User: The target is a nuclear transport factor 2 family protein from Nocardia.

Target sequence: SELGFSTRAVHAGFDPEGRGHRGRDAIAAFWDKAIAATESIEFLFGDSFACGSEVAFTGLIRSTLGGHVIDAEGVFTYRVDEAGKIAALRAYWEVDRAMKTARPA

Starting nanobody, numbered sequentially along the chain: QVQLVESGGGVVQAGGSLRLSCAASGSISDIATMAWYRQAPGNVRRLVAAISSSDDGINYEDSVRGRFTISRDNAENTVSLQMNSLKPEDTAIYYCNVLYYSTEENGFAISWGQGTQVTVSS

Predicted starting complex, target first:
């Protein structure tokens, strides 16, 4: 399959109970909504750390919505399976912290 | 879903005052920013004033600074715009918007009001 991975939000940002999105259709539906709600999205990367098939990086996702900018600073992880596809993708960020970054574009 | 209702627009003589109000309703627990925009005929919608949770919590367009005051009532989820020393150039449709976190959508969202007309005559 083209892009086979599952996404799990752990606290703040995706699902407060830590439940993620599983399967290609659910992940696509989530991203379709997220992209449709934003005028632009930019990734600003900090440090990265890798061990085997696991990668963690710090950074932020900068989104522009309705004339406003918001930064979701956090830790982002992914794991790659033996076929080279993303098997898990997780984002750790705090809604309260992101909300305090809101400003006009 | 958050719905917004603006009120307080109208016709006023130059030098006069108006107070706009925008009440947000629905599942509103986490509002990041409430703002007023305006759109004059033939022009794009432009920011007038915003009030947010950030360290620089209040922002004004230069042309209204000192004349307009934005304020918010967190208990009522209402944002207001006090407009003093009004000029014909302030004539426009005024829109409020709200940037908020939606647990239903698991993300940030924007809601816009329907607009309220402000007309300042010479």
């Amino acid at each position: 399959s083209e892009l086979g991975f599952s996404t799990r939000a752990v606290h703040a940002g995706f699902d407060p109970e830590g439940r993620g999105h599983r399967g290609r259709d659910a992940i696509a539906a989530f991203w379709d909504k997220a992209i449709a709600a934003t005028e632009s999205i930019e990734f600003l990367f900090g440090d990265s750390f890798a061990c085997g098939s696991e990668v963690a990086f710090t950074g932020l996702i900068r989104s522009t919505l309705g004339g406003h900018v918001i930064d979701a600073e956090g830790v982002f992880t992914y794991r790659v399976d033996e076929a080279g596809k993303i098997a898990a993708l997780r984002a750790y960020w705090e809604v309260d912290r992101a909300m305090k970054t809101a400003r006009p574009a | 879903q958050v719905q917004l209702v603006e009120s307080g627009g109208g016709v006023v003589q130059a030098g006069g005052s108006l107070r706009l109000s925008c009440a947000a309703s629905g599942s509103i627990s986490d509002i990041a920013t409430m703002a007023w925009y305006r759109q004059a005929p033939g022009n794009v919608r432009r920011l007038v004033a915003a009030i947010s949770s950030s360290d620089d919590g209040i922002n004004y367009e230069d042309s209204v600074r000192g004349r307009f005051t934005i304020s918010r009532d967190n208990a009522e989820n209402t944002v207001s715009l006090q407009m003093n020393s009004l000029k014909p150039e302030d004539t426009a449709i005024y829109y409020c918007n709200v940037l908020y976190y939606s647990t239903e959508e698991n993300g940030f969202a924007i809601s816009w009001g329907q607009g309220t007309q402000v007309t300042v005559s010479s």

All structures and outcomes here are computed predictions, not measurements.

Does the binder edit Asp55→Tyr favour or disfavour binding?

Model: It is predicted to do neither. In CDR2, both aspartate and tyrosine only graze the target's Lys100, so the ring seems to find little to rest on. The starting design remains the current lead.

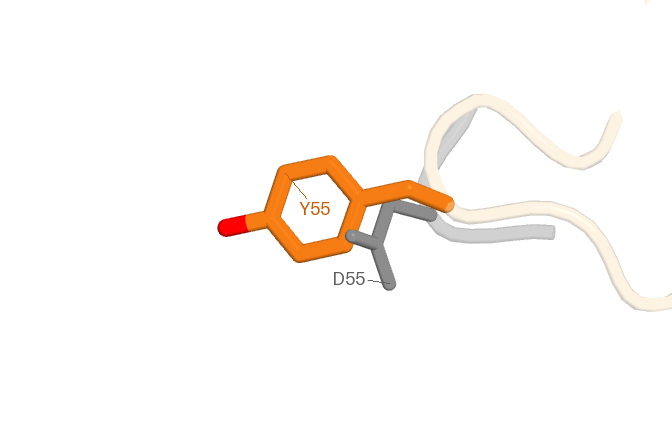
Asp55→Tyr, with the old side chain gray and the new one orange; target residues, blue in close-ups, are too distant to appear here. Dashes in these pictures mark polar contacts in a single prediction; a bond that most other predictions lack is treated as absent in the text.

User: Are Asp30→Ser and Tyr101→Asp together likely to hurt the interaction?

Model: Yes, they are predicted to hurt it, and neither is kept. In the current lead, CDR1's Asp30 lies against the target's Met99, near its like-charged Asp96, while CDR3's Tyr101 rests on target Val95. The edited binder cannot be placed reliably, so its contacts are unknown. Putting a charge beside valine may be costly, but this step cannot separate the edits.

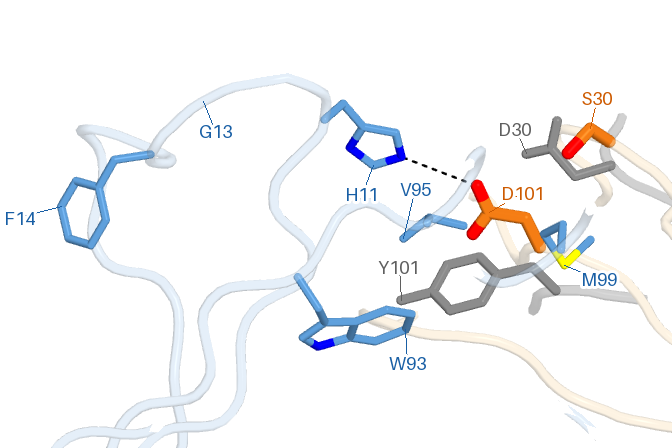
Tyr101→Asp and Asp30→Ser, with target residues including Phe14, Trp93, Val95 and Met99.

User: If we introduce Ser102→Asp and Gly107→Phe, should we expect the binder to improve?

Model: Yes, improvement is expected, and both CDR3 edits enter the current lead. Position 102 has no lasting target contact before or after. Gly107 has none either, but phenylalanine there lies against Phe30, Lys33, Ala34 and Ala37 on a target helix. That ring, the alanine methyls and the lysine's hydrocarbon stem offer a nonpolar surface. Covering it plausibly helps, although neither edit is tested alone.

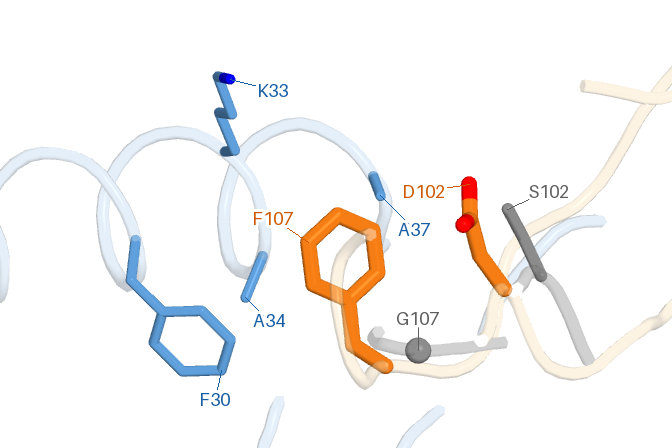
Gly107→Phe and Ser102→Asp, with target Phe30, Lys33, Ala34 and Ala37.

User: Does Asp30→Asn give the target a stronger partner than the current lead?

Model: No, an equivalent one is predicted, so Asp30 stays. Asparagine keeps the contact with target Met99 and removes the negative charge near target Asp96. The binder's Tyr37 also gains a hydrogen bond to the backbone of target Gly67. The apparent charge repulsion therefore seems to cost little.

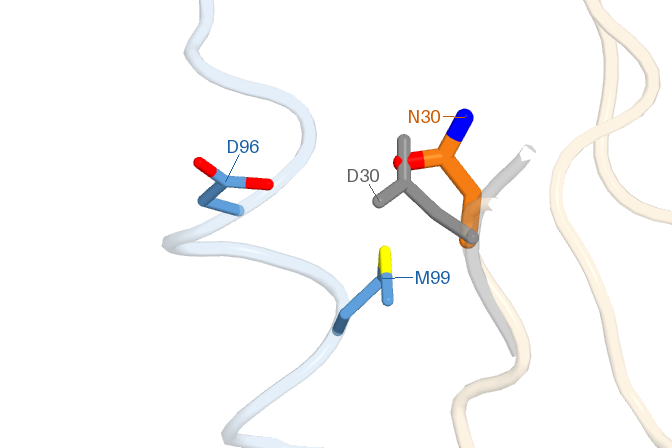
Asp30→Asn, with target Asp96 and Met99.

User: Comment on whether Ile110→Val favours or disfavours binding.

Model: It favours binding in the prediction and is carried forward. Valine, one carbon smaller, keeps this CDR3 position against the target's Leu65 and Gly66. Elsewhere, binder Tyr37 gains a hydrogen bond to the target's Gly67 backbone, and binder Leu99 now meets target His68. The smaller side chain may let its neighbours settle closer.

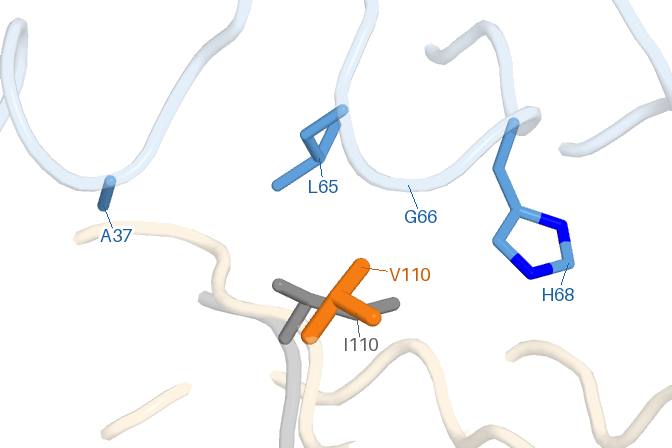
Ile110→Val, with target Ala37, Leu65, Gly66 and His68.

User: Is Ile31→Leu with Phe108→Met likely to hurt the interaction?

Model: No, the predicted interaction stays about the same, and neither is kept. In CDR1, Ile31 only brushes target Met99, whereas leucine presses against the target's Asp96, Met99 and Lys100. However, binder Asp30 and Ala32 lose their contact with Met99, and Asp30 no longer sits near Asp96. In CDR3, methionine retains Phe108's contacts with target Ile70, Trp93 and Met99 but loses Ala98. Gains and losses may cancel.

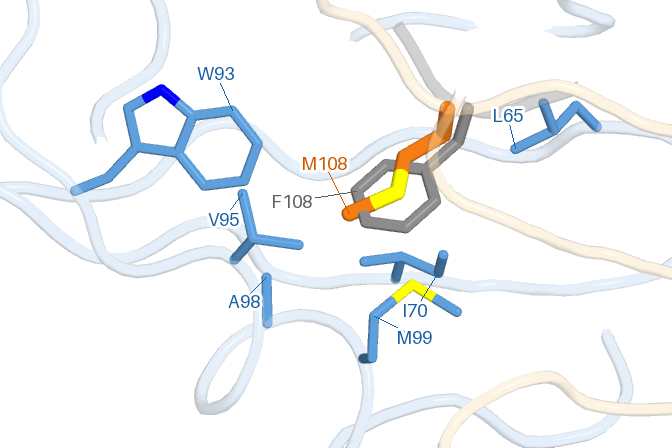
Phe108→Met, with target residues including Ile70, Trp93, Ala98 and Met99.

User: Should we expect an improvement from Thr33→Val?

Model: No, expect no meaningful change, so Thr33 stays. Valine replaces this CDR1 residue's hydroxyl with a methyl and leans on target His68 as threonine does, suggesting the hydroxyl is dispensable.

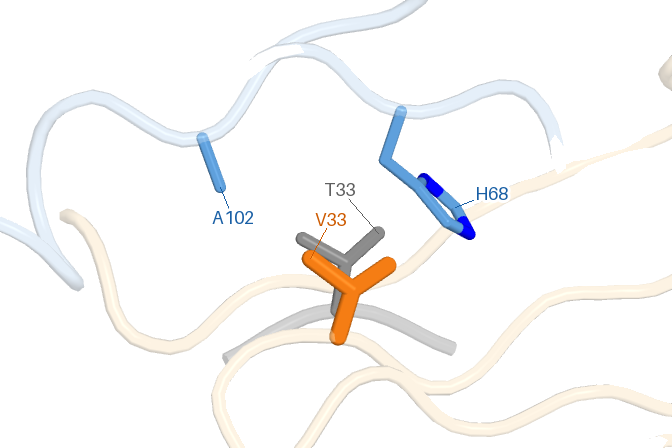
Thr33→Val, with target His68 and Ala102.

User: Would Asp56→Ile make a stronger partner?

Model: No, the modelled partner is equivalent, and Asp56 stays. Neither side chain at this CDR2 position engages the target consistently, so the added hydrophobic surface apparently goes unused.

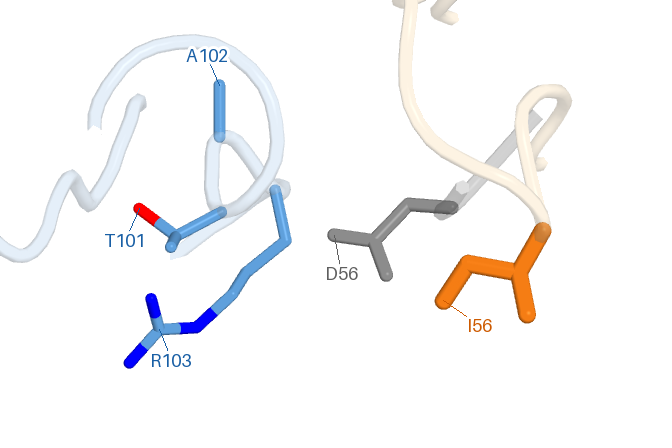
Asp56→Ile, with target Thr101, Ala102 and Arg103.

User: Does Thr33→Ser favour or disfavour binding?

Model: Neither, by the prediction, and it is set aside. Serine trades threonine's packing against target His68 for a hydrogen bond to it, and binder Ser52 reaches target Ala102. Meanwhile, binder Tyr37 loses its bond to the target's Gly67 backbone, and binder Phe107 loses target Ala37. The exchange appears roughly even.

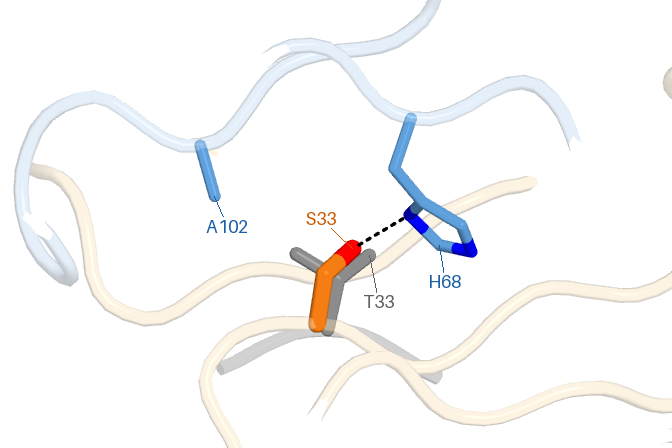
Thr33→Ser, with target His68 and Ala102.

User: Is Asp55→Phe likely to hurt?

Model: No, predicted binding holds level, and the current lead stands. Neither residue keeps in contact with the target. As with tyrosine, an aromatic ring here seems to have no surface to cover.

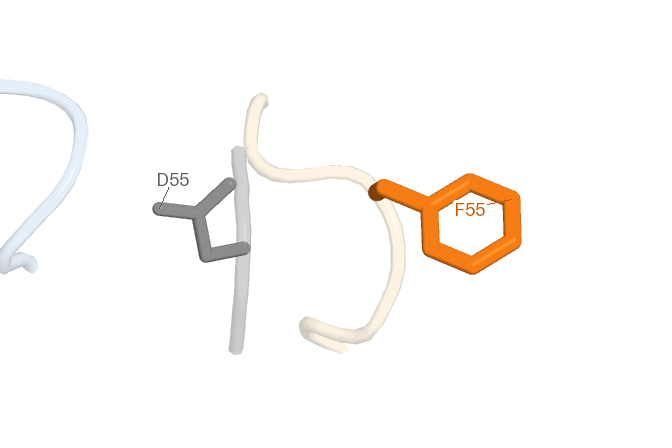
Asp55→Phe, with the old binder laid onto the new pose and no target residue near enough to draw.

User: If we introduce Phe107→Ile, should the binder improve?

Model: No, little change is expected, so Phe107 stays. Isoleucine still meets the target's Phe30 and Ala34 while giving up Lys33 and Ala37. This suggests that nonpolar contact with Phe30 and Ala34 matters more than having a ring.

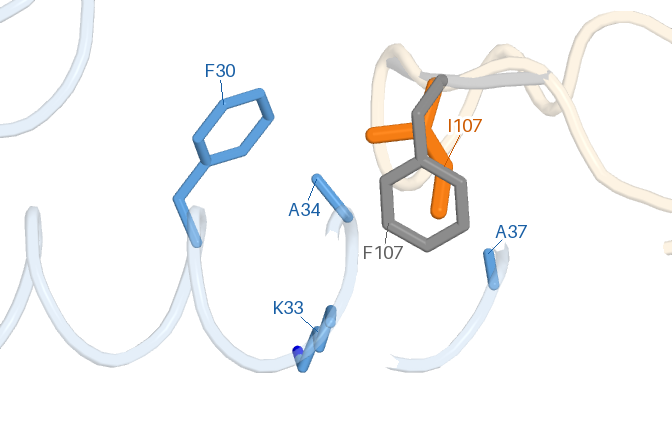
Phe107→Ile, with target Phe30, Lys33, Ala34 and Ala37.

User: Does Ser54→Tyr give the target a stronger partner?

Model: No, a comparable one is predicted, and Ser54 stays. This CDR2 serine already sits against target Lys100, and the much larger tyrosine does the same without finding another partner.

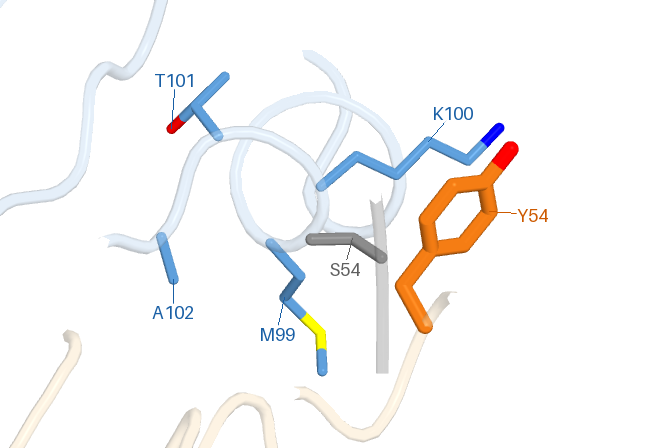
Ser54→Tyr, with target Met99, Lys100, Thr101 and Ala102.

User: Comment on how Asp55→Ser affects binding.

Model: Computed binding is essentially unchanged, and the edit is dropped. Serine, like aspartate, makes no stable target contact. Charged, aromatic and small polar residues all fare alike here, as expected at the edge of an interface.

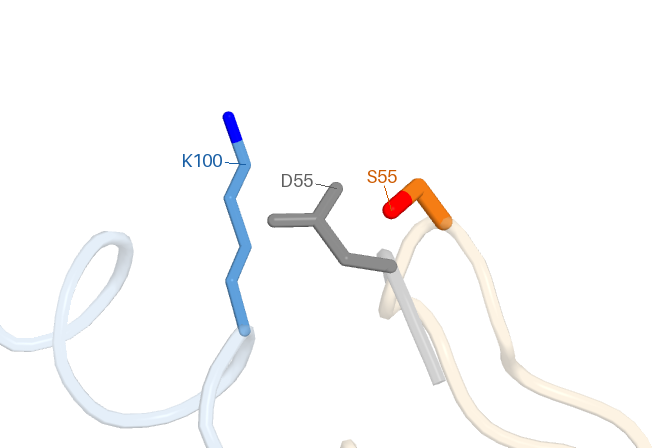
Asp55→Ser, with target Lys100.

User: Is Asn106→Gly likely to hurt the interaction?

Model: No, it is predicted to help, and it joins the current lead. This CDR3 asparagine only skims the target's Asp15 and Phe30, and glycine just as lightly skims Phe14, Pro16 and Phe30. These contacts do not explain the gain. Lacking a side chain, glycine allows more backbone shapes and may let the loop fit with less strain.

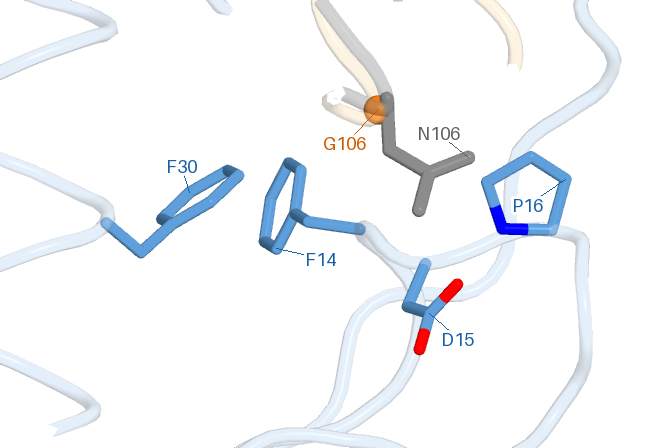
Asn106→Gly, with target Phe14, Asp15, Pro16 and Phe30.

User: Should we expect Tyr101→Ile to improve the binder?

Model: No, expect a large decline, so Tyr101 stays. In the current lead, the tyrosine spans the target's Pro16, Trp93 and Val95. Isoleucine keeps Val95 and picks up target Met99, but loses Pro16 and Trp93. Proline and tryptophan both pair well with aromatic rings, and a short, branched side chain probably cannot fill that role.

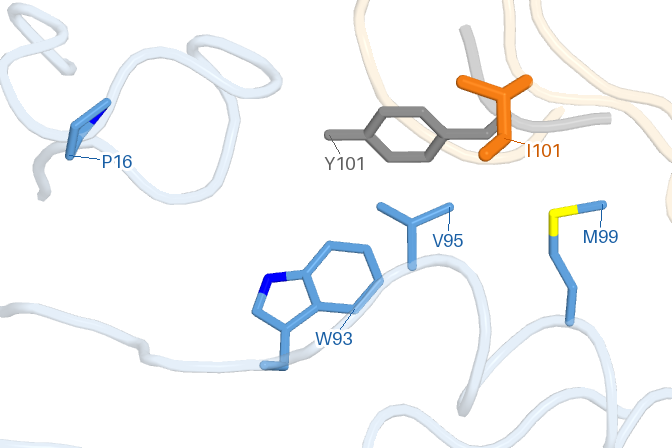
Tyr101→Ile, with target Pro16, Trp93, Val95 and Met99.

User: Do Ala35→His and Phe108→Val together make a stronger partner?

Model: No, a far weaker one is predicted, and both are discarded. In CDR1, histidine presses on target His68, which alanine hardly reaches. Valine at 108 keeps target Met99 and gains Leu65, but loses Ile70, Trp93 and Ala98. Binder Tyr37 also loses its bond to the target's Gly67 backbone, while binder Leu47 and Ser54 come away from target Pro104 and Lys100, respectively. Valine may underfill a hydrophobic pocket, or histidine may wedge the surfaces apart; this step cannot assign the blame.

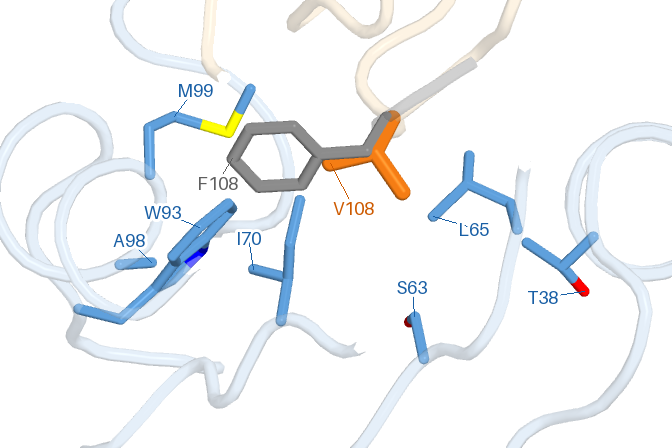
Phe108→Val, with target residues including Leu65, Ile70, Trp93, Ala98 and Met99.

User: Does Glu105→Leu favour or disfavour binding?

Model: It is predicted to disfavour binding, so Glu105 stays. This CDR3 glutamate forms a salt bridge with target Lys33, which leucine replaces with nonpolar contact to the target's Phe30 and Lys33. Binder Phe107 also leaves target Lys33, Ala34 and Ala37 for Ser63 and Trp93, and binder Phe108 gains target Val95. The charge pair may both attract the target and hold the loop along its helix.

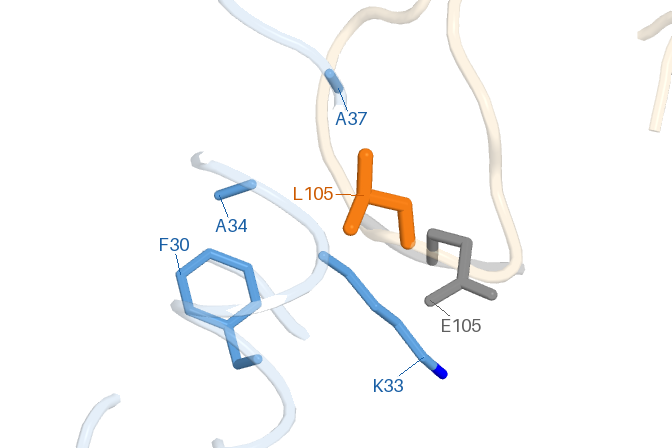
Glu105→Leu, with target Phe30, Lys33, Ala34 and Ala37.

User: Is Glu104→Asp likely to hurt?

Model: No, the modelled interaction is much the same, and Glu104 stays. This CDR3 glutamate has no persistent target contact, and the shorter aspartate merely grazes target Pro16. Binder Tyr101 loses its own contact with Pro16, apparently at little cost.

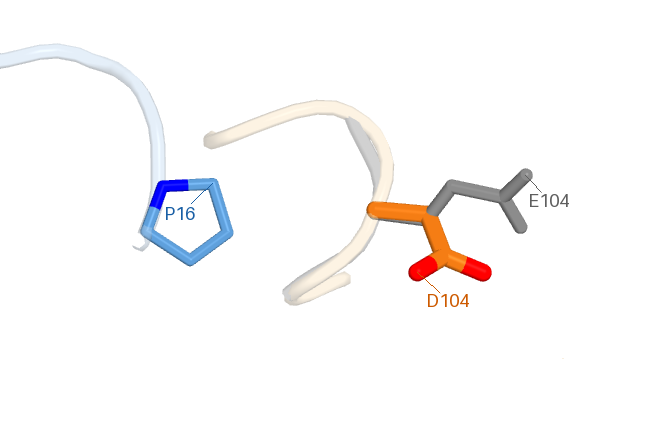
Glu104→Asp, with target Pro16.

User: If we introduce Tyr101→Trp, should we expect improvement?

Model: No, expect no real change, and Tyr101 is retained. Tryptophan loses target Pro16 but holds Trp93 and Val95. Since isoleucine also loses Trp93 and fares far worse, an aromatic ring reaching Trp93 looks like the important feature.

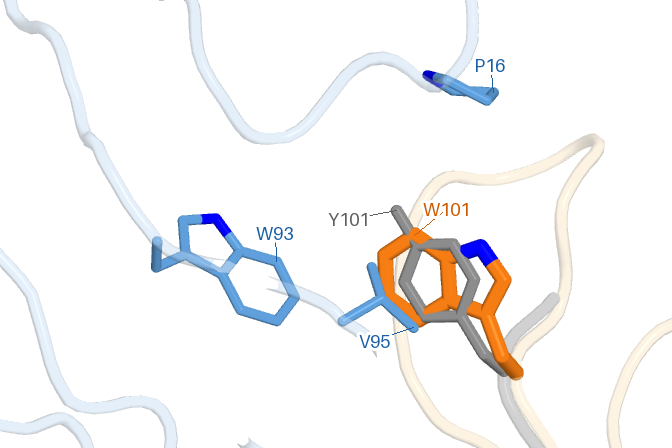
Tyr101→Trp, with target Pro16, Trp93 and Val95.

User: Which design is best overall, and what does this target want from a binder?

Model: The best carries Ser102→Asp, Asn106→Gly, Gly107→Phe and Ile110→Val, all in CDR3. Its predicted binding is far better than the starting design's, and its interface is modelled with confidence.

Final sequence: QVQLVESGGGVVQAGGSLRLSCAASGSISDIATMAWYRQAPGNVRRLVAAISSSDDGINYEDSVRGRFTISRDNAENTVSLQMNSLKPEDTAIYYCNVLYYDTEEGFFAVSWGQGTQVTVSS

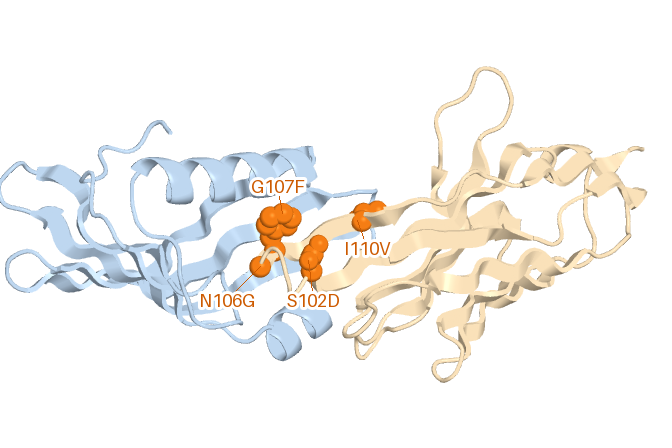
The whole final complex, with the target pale blue, the binder pale orange and side chains that differ from the start as orange spheres.

The predictions favour an interface carried mainly by CDR3. They prefer an aromatic residue at 101 against target Trp93 and Val95, and glutamate at 105 paired with target Lys33. Position 107 suits phenylalanine or isoleucine against target Phe30 and Ala34. Position 108 appears to need a hydrophobic side chain long enough to reach target Ile70 and Trp93, such as phenylalanine or perhaps methionine. Smaller residues are favoured alongside them: glycine at 106 and valine at 110.

Around this core, binder Tyr37 and Asn97 hydrogen-bond to the target's Gly66 to His68 stretch, binder Leu99 covers target Leu65 and His68, and binder Leu47 and Asn59 meet target Pro104, though no edit tests these positions. The single edits at binder positions 30, 33, 54, 55, 56 and 104 make little predicted difference.

The predictions argue against losing the ring at 101, trading the salt bridge at 105 for hydrophobic contact, and combining a short side chain at 108 with a bulky one at 35.